The target is bacterial translation initiation factor IF-1.

Target sequence: MSKGEKIYEEGIIVESLPNANFKVKTENGFIKMCYLAGKARMNYIKILPGDKVRVEFDAYDPRKGRIVFRIK

Starting nanobody, numbered sequentially along the chain: QVQLVESGGGLVQAGGSLRLSCAASGSGYRIKIMGWYRQAPGKQRELVAAISSGGKIKYGDFVKGRFTISRGNAKNTVYLQMNSLSVEDTAVYYCAAFARRSGGPIEGYWGQGTQVTVSS

The predicted pose of the binder on its target:
Amino acid sequence: MSKGEKIYEEGIIVESLPNANFKVKTENGFIKMCYLAGKARMNYIKILPGDKVRVEFDAYDPRKGRIVFRIK
Amino acid sequence: QVQLVESGGGLVQAGGSLRLSCAASGSGYRIKIMGWYRQAPGKQRELVAAISSGGKIKYGDFVKGRFTISRGNAKNTVYLQMNSLSVEDTAVYYCAAFARRSGGPIEGYWGQGTQVTVSS
Repeated sequence: MSKGEKIYEEGIIVESLPNANFKVKTENGFIKMCYLAGKARMNYIKILPGDKVRVEFDAYDPRKGRIVFRIK
Repeated sequence: QVQLVESGGGLVQAGGSLRLSCAASGSGYRIKIMGWYRQAPGKQRELVAAISSGGKIKYGDFVKGRFTISRGNAKNTVYLQMNSLSVEDTAVYYCAAFARRSGGPIEGYWGQGTQVTVSS
């Protein structure tokens, strides 16, 4: 309910953008603008188009998301 | 798995009203938030209205008092009353439920969407 609770979805990276941002195609085929979480960057995760990722987002601002790890 | 069934979309003249309904099914989940989201062609999905299990409601800024979200008695159904519709409200409207399995994270479940078309 509050900003502190996080919602998770899976998606596929479709495009890499500057500053560790990505277009992620999520459920229903929609594109979400996502950034790579600092923890994931600290763990040297390489994110490429085609990778399946888990995205964290706020129910009250669904247009953006945060990539938290690569699934495949 | 939570499955969602939307209904109530359609064609309506500007200034008119529509009421959308969404029912969630499935057991073993605790629904934390249900809501309505919309996407017009070429635009990103945006919040229309959401209601939490505790009754907290939030509307998208564009709603401006025209829409009302409510929850059915069973807490697995939500409604969206849309009044004073304009052409700019034309979009596919998606129901979503954000629910937790025991011990797990809150995950999102989405309906297939229902088309709302507002003619001038």

Every structure and binding effect here is computed rather than measured, so read each as a prediction.

## Mutant 1: P105L

P105L, in the nanobody's CDR3 loop, is predicted to boost binding over the starting design. Both proline and leucine rest against target Tyr8, while binder Ser52 loses its contact with target Met1. Leucine may fit the aromatic ring better, or removing proline may relax the loop's backbone, but the contacts don't settle which. This mutant becomes the parent, the design on which further substitutions are made and judged.

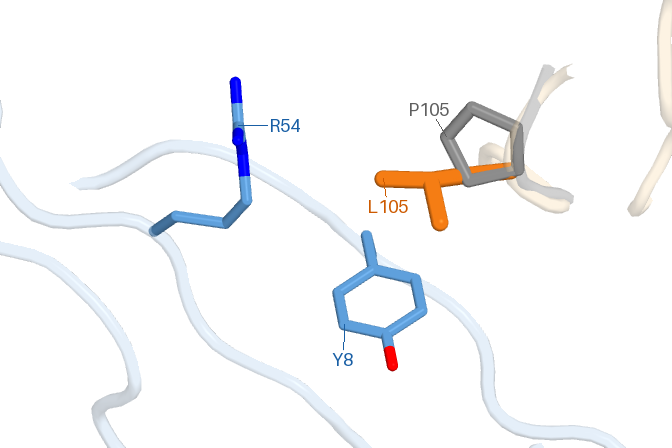
P105L near target Tyr8 and Arg54, with the old side chain in gray, the new one in orange and target residues in blue. Dashes in these pictures mark polar contacts in a single prediction; the text counts only contacts that most of the models share.

## Mutant 2: G108R

G108R, also in CDR3, is predicted to diminish binding sharply. The parent's glycine just brushes target Ile7, Tyr8 and Glu9, and with arginine there the complex cannot be modeled reliably. A long, charged side chain probably has no room so close to this target strand.

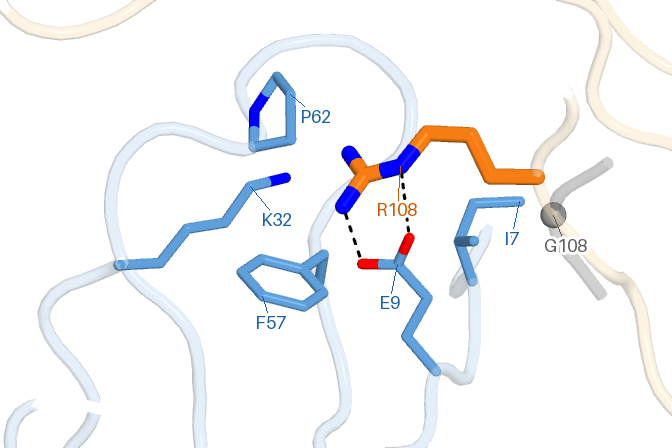
G108R with target Ile7, Glu9, Lys32, Phe57 and Pro62.

## Mutant 3: S52T

In CDR2, S52T is predicted to boost binding. Threonine adds a methyl group but, like serine, only grazes target Tyr60, so the local contact doesn't explain the gain.

The differences lie elsewhere. Binder Gln39 now meets target Phe30, binder Tyr94 meets target Asn28, and binder Gly108 forms a backbone hydrogen bond with target Tyr8. Meanwhile, binder Ile33 and Ala50 ease away from target Tyr60. The nanobody may be settling into a slightly different position. Thr52 joins Leu105 in the parent.

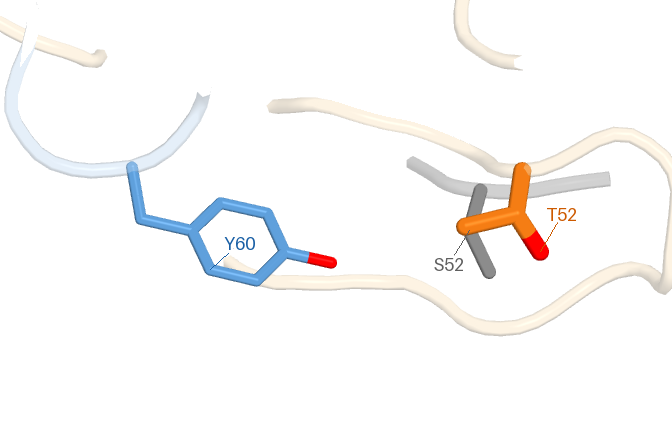
S52T beside target Tyr60.

## Mutant 4: R100A

Trimming a CDR3 arginine with R100A leaves predicted binding about the same. Arg100 makes only glancing contact with target Glu5, and alanine has no consistent partner. Opposite charges can attract, but this loose pairing seems to contribute little. The parent keeps Arg100.

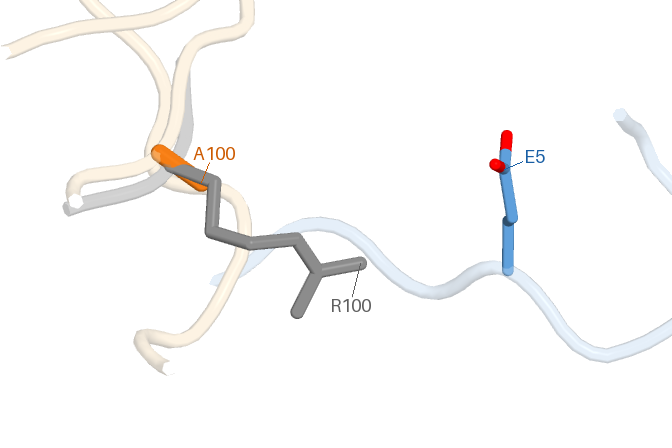
R100A near target Glu5.

## Mutant 5: G108A

G108A adds a methyl group to CDR3 and is predicted to boost binding. Alanine preserves glycine's backbone hydrogen bond with target Tyr8 and also reaches target Phe57. The methyl likely fills a small space beside that ring, adding nonpolar contact without disturbing the paired backbones. Ala108 is carried forward.

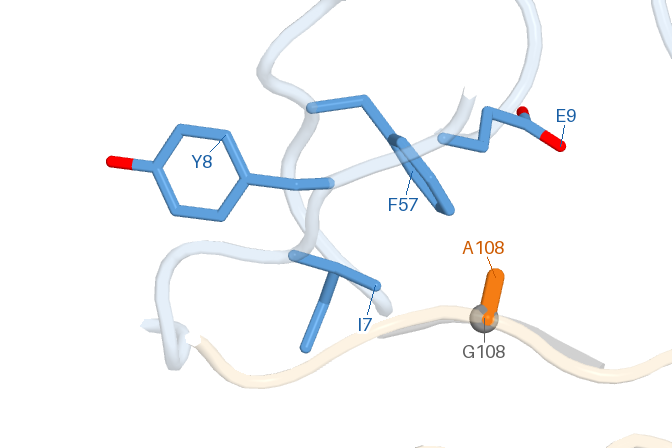
G108A with target Ile7, Tyr8, Glu9 and Phe57.

## Mutant 6: F98I

The CDR3 substitution F98I is predicted to diminish binding greatly. Phe98 lies against a hydrophobic patch formed by target Ile7, Phe57 and Ala59, whereas the mutant has no dependable bound arrangement. Isoleucine is also hydrophobic, but its shorter, branched shape probably cannot cover the patch as a flat ring does. Phe98 stays.

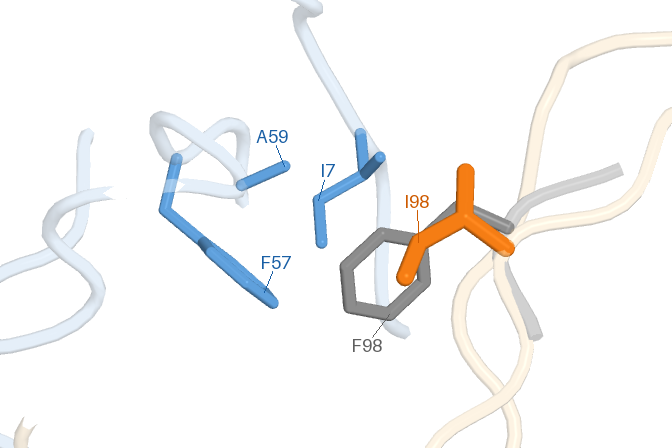
F98I with target Ile7, Phe57 and Ala59.

## Mutant 7: E107R

Reversing a CDR3 charge with E107R has little effect on predicted binding. Glu107 skims target Ile7 and Tyr8, while arginine sits near the similarly positive target Arg54. Binder Leu105 gains contact with that same target arginine, and binder Ile106 loses contact with target Ile7. These changes may be small or may cancel, and the parent is unchanged.

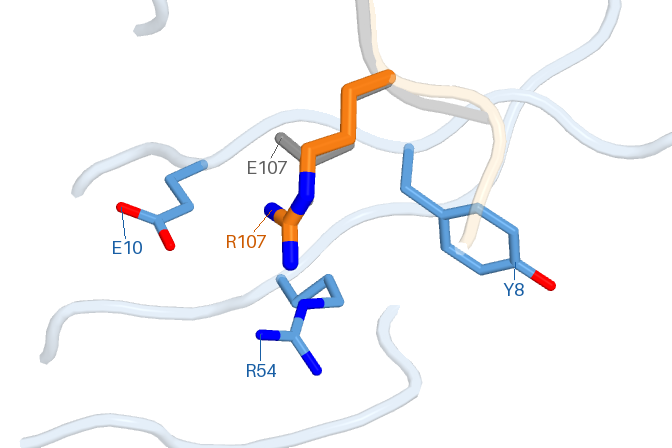
E107R near target Tyr8, Glu10 and Arg54.

## Mutant 8: F98W

F98W enlarges the aromatic side chain in CDR3 and is predicted to diminish binding severely. Phenylalanine's fit against target Ile7, Phe57 and Ala59 gives way to a model too uncertain to interpret. Aromatic character alone appears insufficient, and tryptophan's fused rings may be too large for the space.

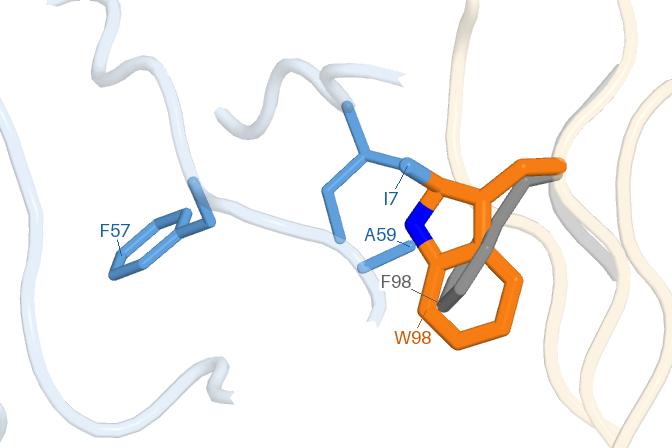
F98W beside target Ile7, Phe57 and Ala59.

## Mutant 9: A108V

Going from alanine to valine in CDR3, A108V, is predicted to diminish binding steeply. Valine retains the backbone hydrogen bond to target Tyr8 and the contact with target Phe57, and it also touches target Glu9. Elsewhere, binder Ala50 regains target Tyr60 while binder Arg45 loses target Pro62.

Those contacts don't account for so large a drop. One possibility is that valine, which branches right beside the backbone, crowds a space that suits a methyl group. That would fit the arginine result too. The parent retains Ala108.

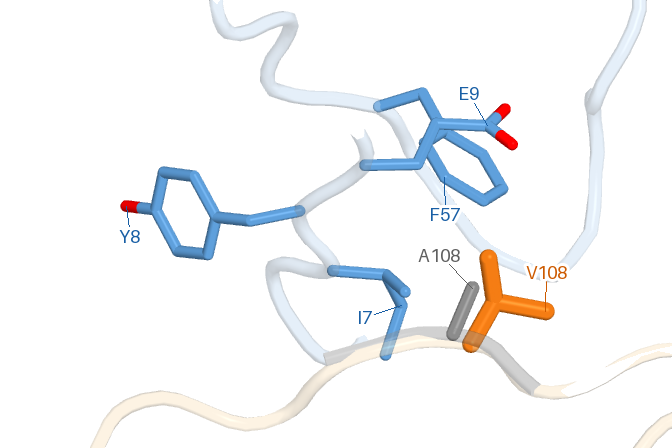
A108V with target Ile7, Tyr8, Glu9 and Phe57.

## Mutant 10: F98N

Placing a polar amide in CDR3 through F98N is predicted to diminish binding markedly. No trustworthy placement emerges for the mutant. Asparagine is smaller than phenylalanine and needs hydrogen bond partners, which the side chains of target Ile7, Phe57 and Ala59 cannot supply, so it likely mismatches the patch in both size and chemistry.

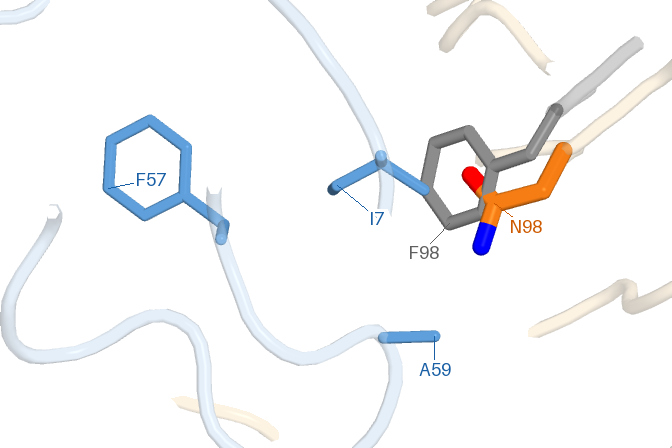
F98N near target Ile7, Phe57 and Ala59.

## Mutant 11: I106V

With I106V, which shortens a CDR3 side chain by one carbon, predicted binding holds steady. Valine matches isoleucine's contacts with target Glu5 and Ile7 and keeps the backbone hydrogen bond to target Tyr8. The extra carbon seems dispensable, but removing it gains nothing, so Ile106 remains.

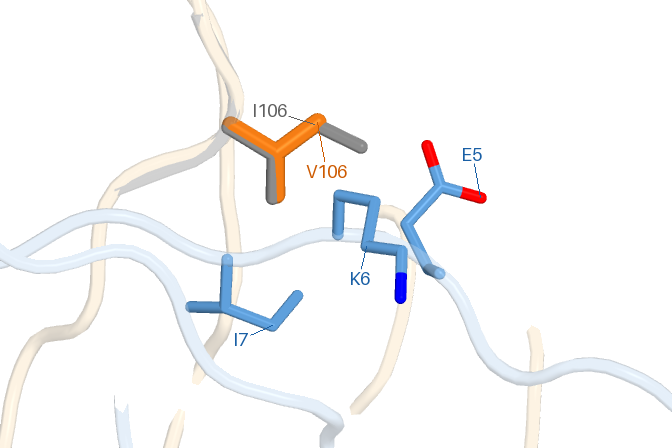
I106V alongside target Glu5, Lys6 and Ile7.

## Mutant 12: L105R

L105R brings a positive charge into CDR3 and is predicted to leave binding essentially unchanged. Like leucine, arginine leans on target Tyr8, plausibly through its hydrocarbon stem. It also touches target Arg54, where repulsion between like charges may offset the added contact. The parent keeps leucine.

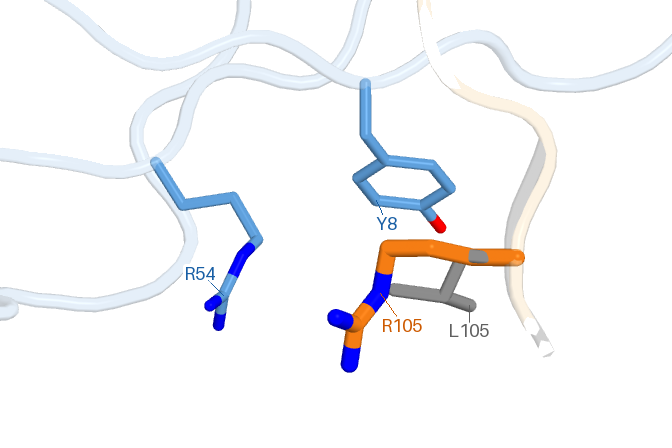
L105R with target Tyr8 and Arg54.

## Mutant 13: K58L

Over in CDR2, K58L is predicted to diminish binding substantially. Both lysine and leucine sit against target Tyr60, so the contacts offer no clear explanation. Lysine's flexible chain or charged tip may suit the surroundings of that ring in a way that a purely hydrophobic side chain does not. Lys58 is retained.

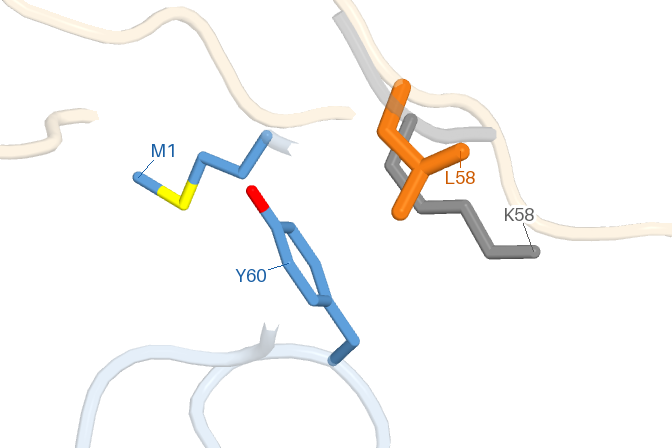
K58L near target Met1 and Tyr60.

## Mutant 14: I33N

The CDR1 substitution I33N is predicted to diminish binding strongly. In the current parent, Ile33 has only faint contact with target Glu5 and Ala59, yet asparagine leaves the bound structure unresolved. Such light contacts hardly explain the loss. Isoleucine may help shape the nanobody's own loops, a role that a polar residue could fill poorly.

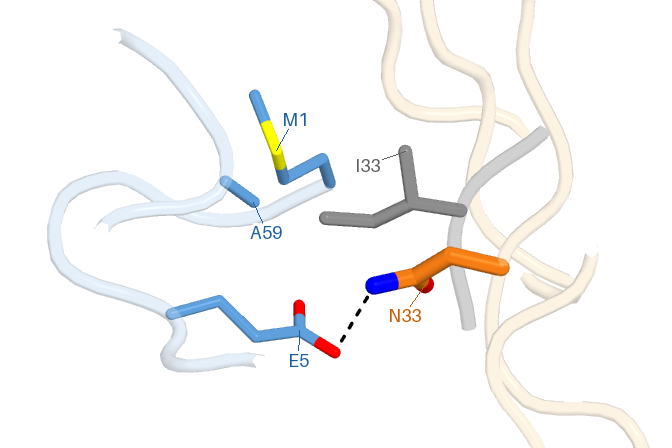
I33N with target Met1, Glu5 and Ala59.

## Mutant 15: L105I

Exchanging leucine for its isomer in CDR3, L105I, makes no appreciable difference to predicted binding. Isoleucine maintains the contact with target Tyr8 and adds one with target Arg54. The position seems indifferent to where the side chain branches, and Leu105 stays.

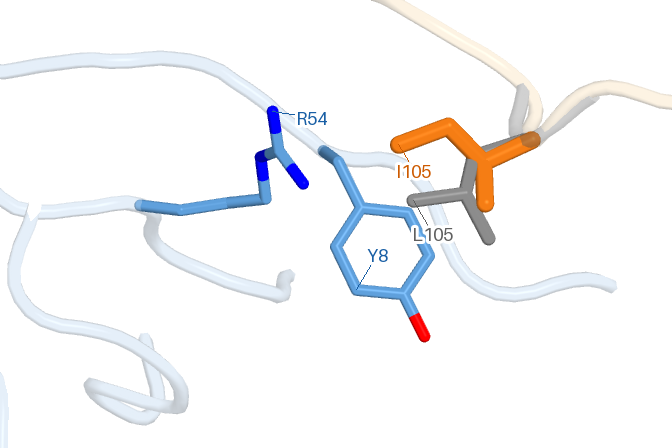
L105I beside target Tyr8 and Arg54.

## Mutant 16: A50V

Predicted binding stays level with A50V in CDR2. Valine presses against target Tyr60, which alanine scarcely reaches, but binder Ile106 loses its contact with target Ile7. A gain on one side of the interface may be paid for on the other. The substitution is not carried forward.

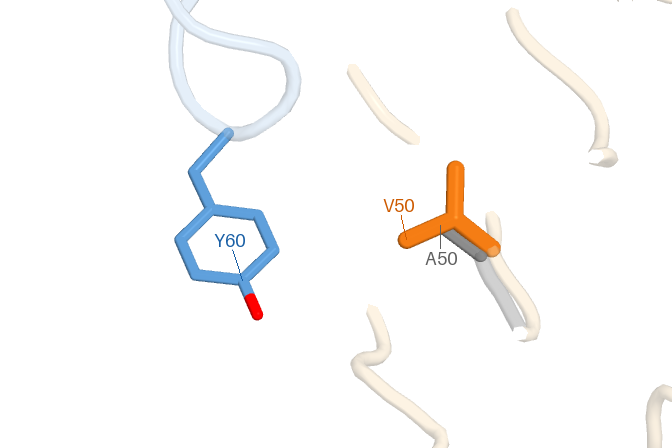
A50V next to target Tyr60.

## Mutant 17: K58F

K58F puts an aromatic ring in CDR2 and is predicted to diminish binding heavily. Lysine lies against target Tyr60, but phenylalanine finds no lasting contact. The binder's framework suffers too: Arg45, Tyr94 and Trp110 lose their contacts with target Pro62, Asn28 and Glu27, respectively. Together with K58L, this suggests that hydrophobic bulk cannot replace lysine's flexibility or charge.

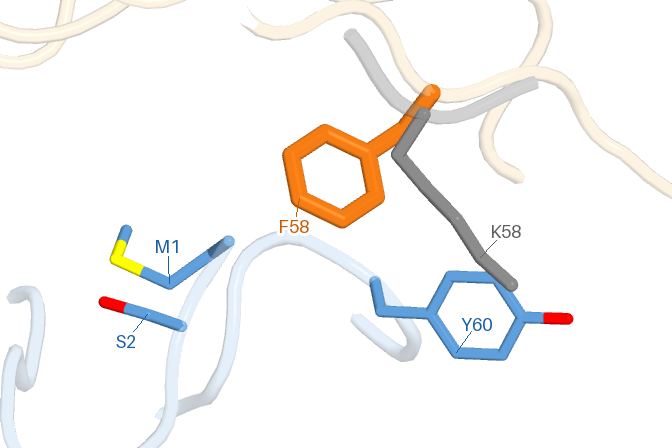
K58F with target Met1, Ser2 and Tyr60.

## Mutant 18: A50W

A much larger CDR2 side chain, introduced by A50W, is predicted to diminish binding. Where alanine only skirts target Tyr60, tryptophan engages both that ring and target Met1. However, binder Leu47 loses target Tyr60, and binder Ile106 loses target Ile7. Tryptophan probably makes its contacts by displacing useful existing ones, and the parent keeps Ala50.

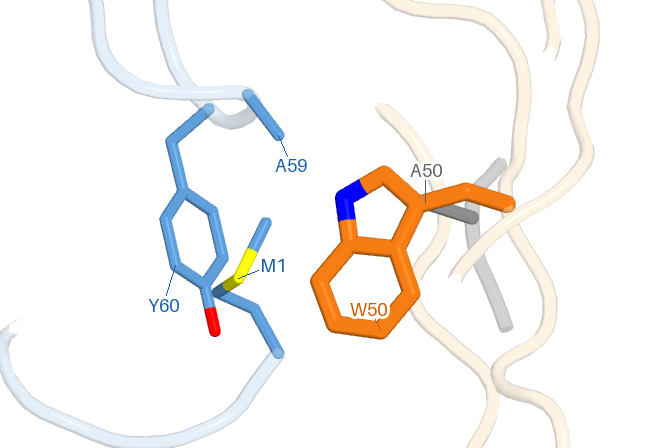
A50W near target Met1, Ala59 and Tyr60.

## Mutant 19: L105V

Shortening the CDR3 leucine with L105V is predicted to be neutral for binding. Valine touches target Tyr8 just as leucine does, and the parent stands. Since leucine, arginine, isoleucine and valine all fare alike, the gain from P105L may owe more to removing proline than to any particular replacement.

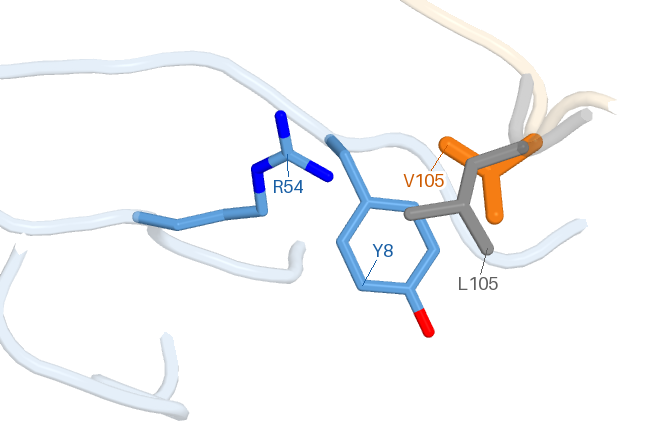
L105V with target Tyr8 and Arg54.

## The resulting design

The best design in the series is P105L+S52T+G108A, reached with mutant 5. Together, these substitutions are predicted to boost binding greatly over the start, although confidence in the modeled interface is moderate.

Final sequence: QVQLVESGGGLVQAGGSLRLSCAASGSGYRIKIMGWYRQAPGKQRELVAAITSGGKIKYGDFVKGRFTISRGNAKNTVYLQMNSLSVEDTAVYYCAAFARRSGGLIEAYWGQGTQVTVSS

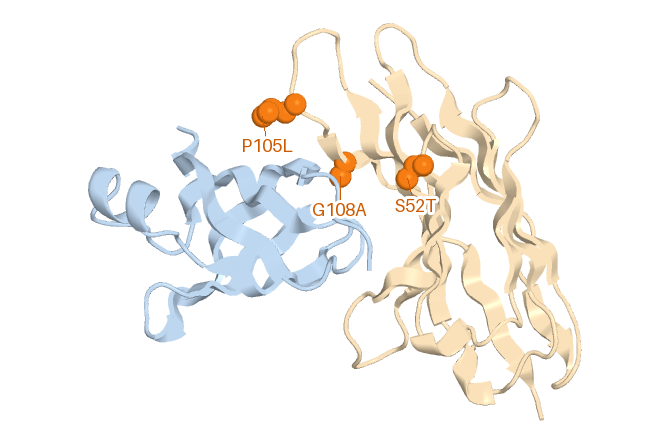
The whole final complex, with the target in pale blue, the binder in pale orange and the side chains changed by P105L+S52T+G108A as orange spheres.

## What IF-1 wants from a binder

The predictions favor a CDR3 that runs along the target strand containing Tyr8, held by backbone hydrogen bonds from binder positions 106 and 108. Isoleucine or valine serves at 106. Position 108 does best with alanine, which reaches target Phe57, and far worse with valine or arginine. Binder position 98 favors phenylalanine over isoleucine, tryptophan or asparagine for covering target Ile7, Phe57 and Ala59. Binder position 105 accepts varied side chains against target Tyr8, with proline the least favored of those tried.

Around target Tyr60, the models favor keeping binder Lys58 and avoiding leucine or phenylalanine there. They prefer threonine to serine at binder position 52, and alanine or valine to tryptophan at 50. Binder Ile33 is worth keeping despite its light contact, whereas the substitutions tried at 100 and 107 matter little.

The framework also carries much of the modeled interface, though no mutant tests it. Binder Tyr37 hydrogen bonds to the backbone of target Ala59, binder Trp110 to target Glu9, and the backbone of binder Gly111 to target Asn28. Binder Gln39, Arg45 and Tyr94 gather around target Phe30, and binder Leu47 meets target Tyr60. Overall, the predictions favor preserving this broad surface with closely sized side chains, and avoiding bulk that wins a local contact at the expense of the wider fit.